Side-chain swaps in a nanobody against a DUF3768 protein

The target is a DUF3768 domain-containing protein from Hyphomicrobiales.

Target sequence: MVLSQSSDHQRKIAILNDAFRSTFLCGSVCVTAGVHLLGNGFVKAALLAVRDFDRFEDANDPYDEHDFGSLVVLERKLFWKIDYYDPSMTHGSEDPANGEITRRVLTVMLAEEY

Starting nanobody, numbered sequentially along the chain: QVQLVETGGGLVQAGGSLRLSCAASGSTFSSYDMGWFRQAPGKEREFVATIRSNGARTYYADSVKGRFTISRDNGKNMVYLQMHSLKPEDTAIYYCAADINLRIRNYEDVAYWGQGTQVTVSS

In silico complex, binder last:
Amino acid sequence: MVLSQSSDHQRKIAILNDAFRSTFLCGSVCVTAGVHLLGNGFVKAALLAVRDFDRFEDANDPYDEHDFGSLVVLERKLFWKIDYYDPSMTHGSEDPANGEITRRVLTVMLAEEY
Amino acid sequence: QVQLVETGGGLVQAGGSLRLSCAASGSTFSSYDMGWFRQAPGKEREFVATIRSNGARTYYADSVKGRFTISRDNGKNMVYLQMHSLKPEDTAIYYCAADINLRIRNYEDVAYWGQGTQVTVSS
């Protein structure tokens, strides 16, 4: 069996996403207005839960890139998502597997907002 | 809520090209993943292509890879599917789709669908 470049590329994206999500280093973390309005205690609990997230399955992560998750914090259903920008933050990154040309943004949101 | 309207379908000869457009209105377009699915007569709706909210990642069904290109213009609230080297097997109704996390599985959970545009490829 010959491994494809897309399989190795996806693995590198996942490694970078896991490193960012679990440390909040080398990227920007933000919350939606809806999450913010629930207060600082809720926001802290949500961010800690996102850092610990590890339940990636085919149904929610079919490309194995570890860029999205759903979880429940203090009885509220949340989504988190990582988006990839170019260094100027104006367009999508040309290659999210290359951390030198990619600026990652992790956003936490209420599921009910979407 | 989001409303999606597809245009650009039609009759084209095998080997030809066609560009589909999807105009979005309503809620913020730039927050959603966008995609195209298709449904041939008597078959299940199937994934064609998807693009992340800021365009940084695109994904394609194996059957269209290399022939179709998905793109988006968040300034105009538009999504496009450029189709080349069309085959009779590409004949289907093509649907624009939107969701915060648009995945190729469990498409019954997709938040928004367009009404579809017919593509017919003659041999």

All structures and binding effects here come from computation rather than measurement.

1. If A56L, R57Y and I100L go ahead, the starting design is predicted to remain by far the better binder. In its CDR2, Ala56 rests on target Tyr84 and Gly92, and Arg57 forms a salt bridge with target Glu65. In CDR3, Ile100 lies against the target's hydrophobic Phe68, Phe79, Met109 and Tyr114. The variant cannot be placed reliably, and no single swap can be blamed.

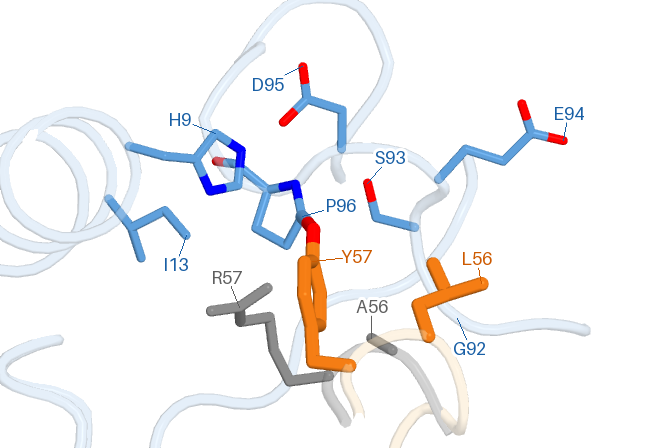
R57Y and A56L near target Ile13, Gly92 and Pro96, with old side chains gray, new ones orange and target residues blue. Dashes in these pictures mark polar contacts in a single prediction; the discussion ignores those that don't recur across predictions.

2. After R52K, I104P and R105G, the binder is expected to bind much as before, so the starting design stays. Lys52 in CDR2 keeps the positive charge and the salt bridge to target Asp67. In CDR3, Pro104 meets target Tyr63 as isoleucine does, while position 105 has no lasting contact either way.

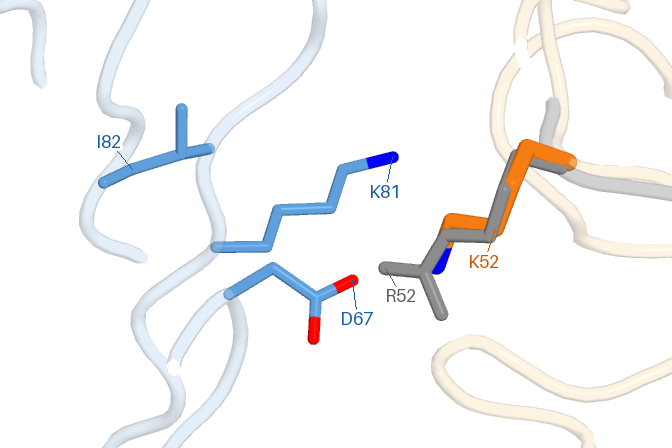
R52K beside target Asp67, Lys81 and Ile82.

3. Carrying S31N, S53G and Y59Q, the binder is greatly impaired in predicted binding. Asn31 in CDR1 adds a hydrogen bond to target Tyr114. In CDR2, however, Gly53 lacks serine's hydrogen bonds to target Lys81 and Asp83, and Gln59 loses tyrosine's packing and hydrogen bond with target Glu65. These losses plausibly outweigh the additions.

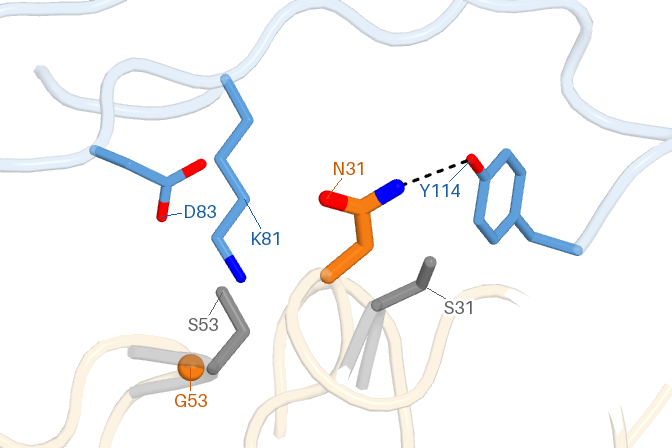
S31N and S53G with target Lys81, Asp83 and Tyr114.

4. R105T is computed to be roughly binding-neutral and is not kept. Neither side chain engages the target steadily, which suggests that this CDR3 charge contributes little.

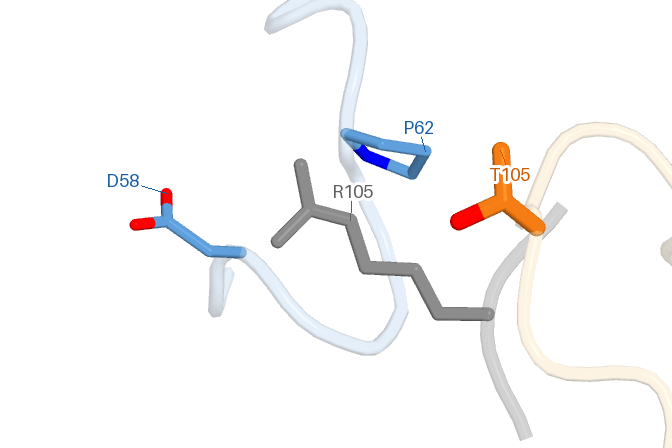
R105T near target Asp58 and Pro62.

5. Once N54S, R57N and R103Y are made, the binder is predicted to grip far more loosely than the best design so far. Ser54 preserves asparagine's contacts. The shorter, neutral Asn57 trades the salt bridge to target Glu65 for a hydrogen bond and loses the packing on target Ile13, Tyr84 and Pro96. Tyr103 in CDR3 touches target Pro62 but forfeits a salt bridge to target Asp67. Removing positive charges facing these acids probably hurts.

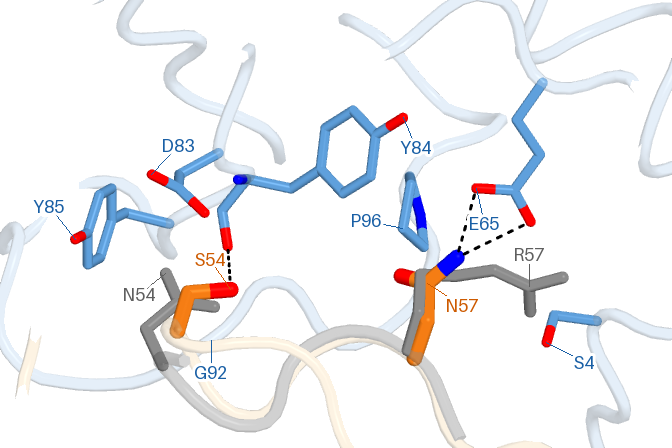
R57N and N54S among target Glu65, Tyr84, Tyr85 and Gly92.

6. This step tries N54R, Y59R and N101L, and modelled binding drops sharply. Arg54 gains a salt bridge to target Asp83, and Leu101 in CDR3 spreads onto target Asn60, Pro62 and Tyr63. Lost are Asn54's hydrogen bond to the target's Tyr84 backbone, Tyr59's hold on target Glu65, and the packing of binder Ala56. The new contacts seem unable to compensate for a disturbed CDR2.

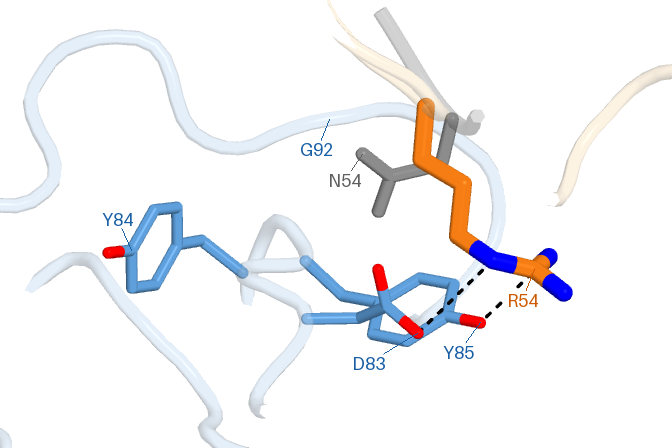
N54R with target Asp83, Tyr84, Tyr85 and Gly92.

7. If S31T goes ahead, the best design so far is expected to be about matched, so serine stays. This CDR1 residue bonds to target Lys81 through its own backbone, which presumably explains why an extra methyl group matters little.

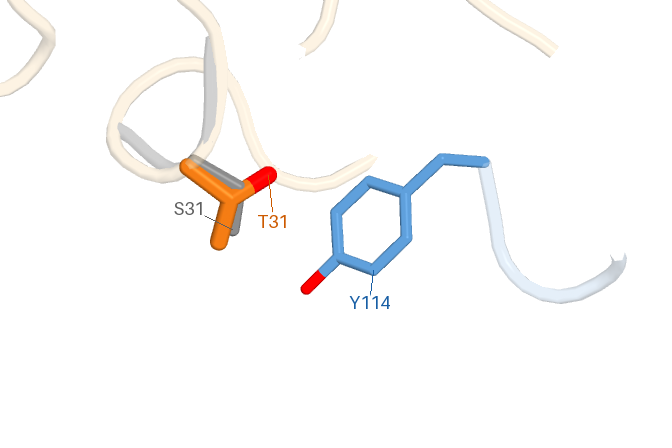
S31T beside target Tyr114.

8. After A56E, I100W and N101W, the binder is predicted to bind much more loosely. No trustworthy arrangement of the complex emerges. Tryptophans may be too bulky where Ile100 and Asn101 meet target Phe68, and glutamate may not fit Ala56's place against target Tyr84 and Gly92, but these effects cannot be separated.

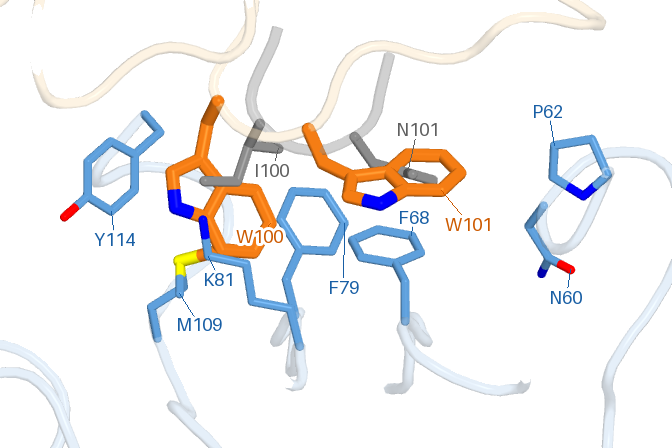
I100W and N101W near target Phe68, Phe79, Met109 and Tyr114.

9. Carrying D33E, the binder is improved in predicted binding and becomes the best design so far. Asp33 in CDR1 only grazes target Lys81, and the longer Glu33 makes no stable contact. Elsewhere, binder Ile104 gains packing on target Phe68, Arg52 no longer sits near the like charge of target Lys81, and Ser31 loses its bond to that lysine. The benefit may be indirect, since Glu33's own contacts do not explain it.

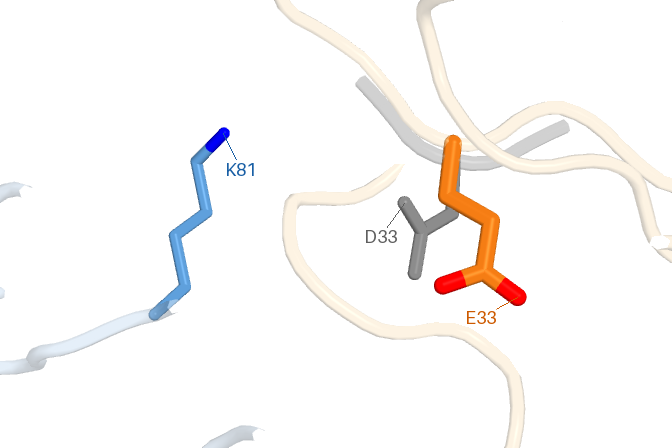
D33E near target Lys81.

10. R57H, made on the Glu33 design, is a predicted loss for binding. Histidine still lies against target Tyr84 and Pro96 and bonds to the backbone of target Ser93, but gives up target Ile13 and the salt bridge to Glu65. Although binder Arg52 takes over that bridge, position 57 appears to need arginine's reach and charge.

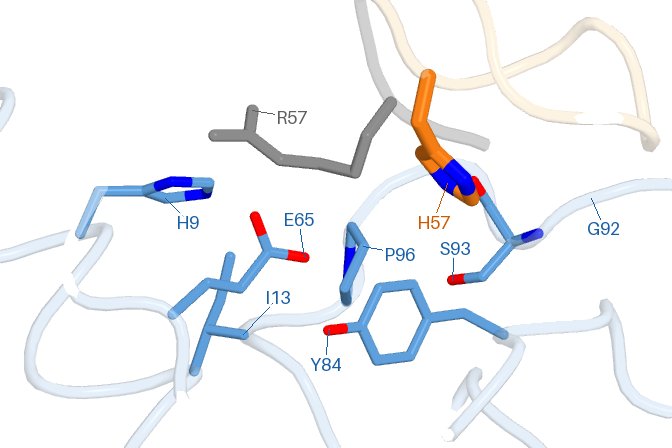
R57H among target Ile13, Glu65, Tyr84, Ser93 and Pro96.

11. Once R52K, S53W and I104P are made, the binder is expected to grip more tightly than the best design so far, and all three swaps are carried forward with Glu33. Ser53 by now only brushes target Lys81 and Asp83, whereas Trp53 packs against both, plus target Asp67 and Phe68. Lys52 keeps the salt bridge to target Asp67 but drops arginine's links to Ile82 and Asp83. Position 104 moves from target Asn60 and Phe68 to Pro62. The binder shifts, bringing its Thr28 and Ser31 onto target Tyr114. The broad tryptophan ring is a plausible contributor, though no variant tests it alone.

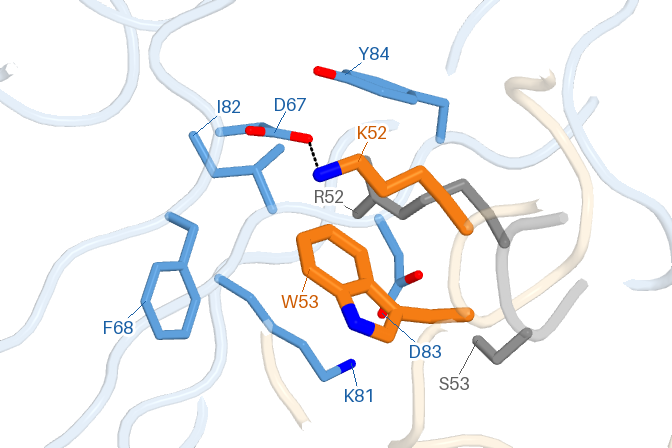
S53W and R52K with target Asp67, Phe68, Lys81 and Asp83.

12. This step tries S31L, and modelled binding drops relative to the step 11 design. Serine and leucine both rest on target Tyr114, so the contacts leave the loss unexplained.

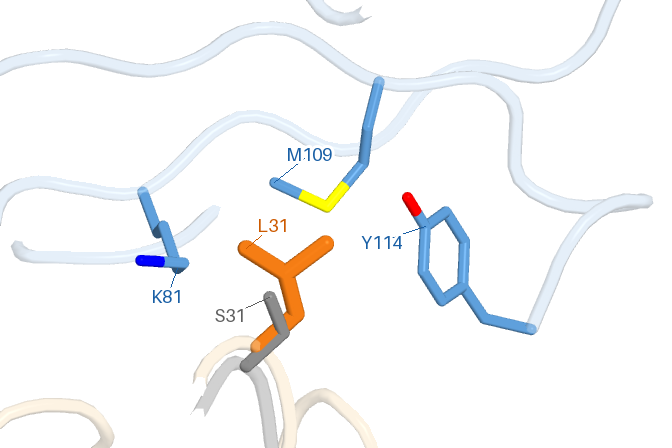
S31L near target Lys81, Met109 and Tyr114.

13. If R105Y goes ahead, the variant is predicted to roughly match the best design so far, and it is not adopted. Arginine skims target Asp58 and Pro62. Tyrosine settles on that proline while binder Arg103 loses its packing on target Ala59, perhaps an even trade.

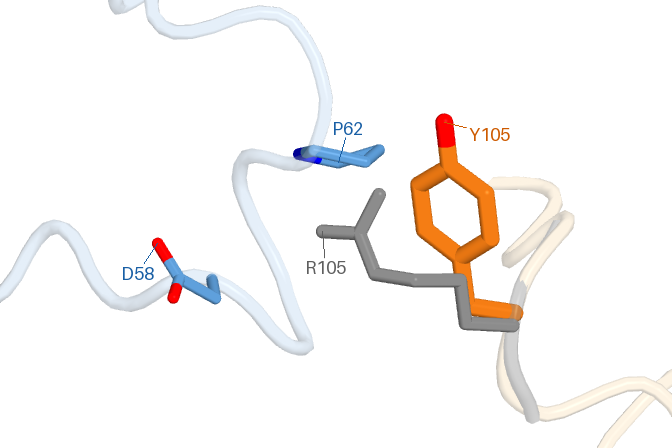
R105Y beside target Asp58 and Pro62.

14. After L102S, R103L and P104M, the binder is expected to bind far more loosely. Ser102 gains contact with target Pro62, and Met104 adds target Tyr63. But Leu103 loses arginine's packing on target Ala59 and the hydrogen bond to its backbone, and binder Asn101 releases the backbone of target Asn60. These polar CDR3 links may matter more than added packing, and losing proline's rigidity could also contribute.

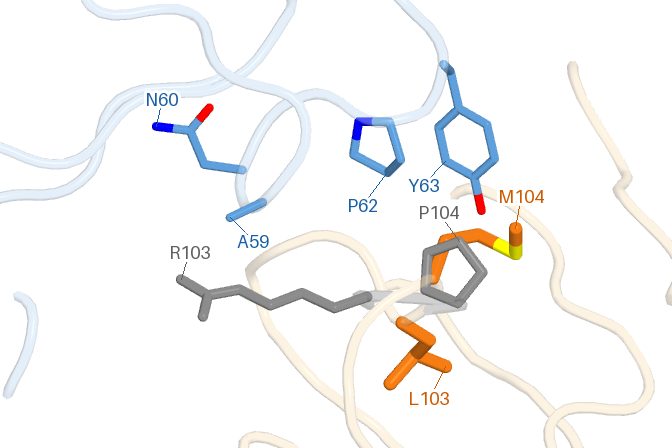
P104M and R103L with target Ala59, Asn60, Pro62 and Tyr63.

15. Carrying A56S, the binder is severely impaired in computed binding. Serine touches target Tyr84 and Gly92 just as alanine does, yet the binder repositions. Its Trp53 leaves target Asp67 and Phe68, its Thr28 leaves target Tyr114, and its Glu33 approaches the like charge of target Asp67. This spot seems to suit a small nonpolar group, consistent with the losses that accompany leucine and glutamate there.

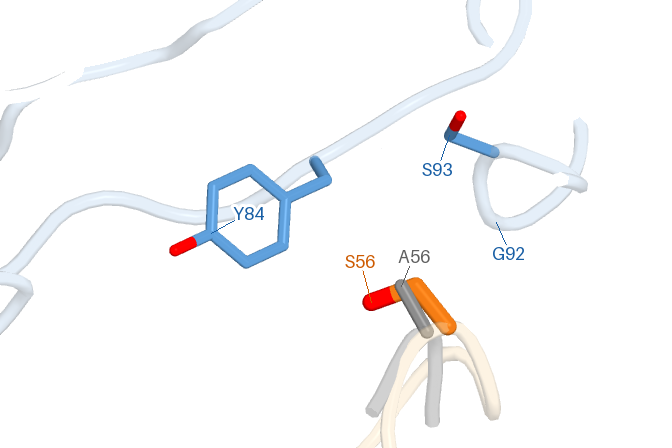
A56S beside target Tyr84, Gly92 and Ser93.

16. T50M, I100V and R103P together are a large predicted loss for binding. Thr50 in CDR2 hardly reaches target Tyr63, but Ile100 sits on the target's aromatic patch and Arg103 holds target Ala59. Valine may underfill the patch, and proline cannot donate a hydrogen bond. The variant's placement is too uncertain to confirm either idea.

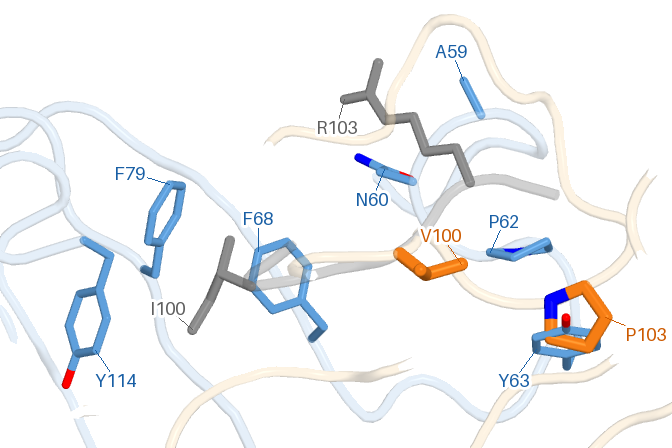
I100V and R103P, overlaid on the earlier design's pose, near target Ala59, Phe68, Phe79 and Tyr114.

The best design overall comes from step 11. It carries D33E, R52K, S53W and I104P, has a confidently modelled interface, and is predicted to bind far better than the start.

Final sequence: QVQLVETGGGLVQAGGSLRLSCAASGSTFSSYEMGWFRQAPGKEREFVATIKWNGARTYYADSVKGRFTISRDNGKNMVYLQMHSLKPEDTAIYYCAADINLRPRNYEDVAYWGQGTQVTVSS

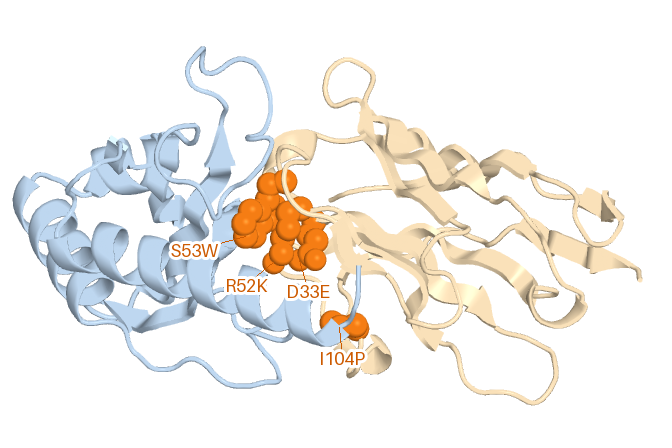
The final complex, with the target pale blue, the binder pale orange and side chains that differ from the start as orange spheres.

Against this target, the predictions favor a CDR2 that combines charge with close packing. Lys52 and Arg57 supply positive charges for target Asp67 and Glu65, and Trp53 spreads an aromatic ring over target Asp67, Phe68, Lys81 and Asp83. Asn54 and Tyr59 hydrogen-bond to the target's Tyr84 backbone and Glu65, respectively, while position 56 is best left as alanine.

In CDR3, they favor hydrophobic Ile100 on target Phe68, Phe79 and Tyr114, polar Asn101 and Arg103 at the target's Asn60 and Ala59 backbone, and Pro104 on target Pro62, although these positions are changed only in combinations. In CDR1, they favor Glu33 and a small residue at 31, which joins Thr28 and Tyr32 around target Tyr114. Binder position 105 tolerates varied side chains.

The clearest swaps to avoid are serine at 56, histidine at 57 and leucine at 31. Combinations that remove the binder's Tyr59, Ile100 or Arg103 also fare poorly in the predictions, even when they add contacts elsewhere.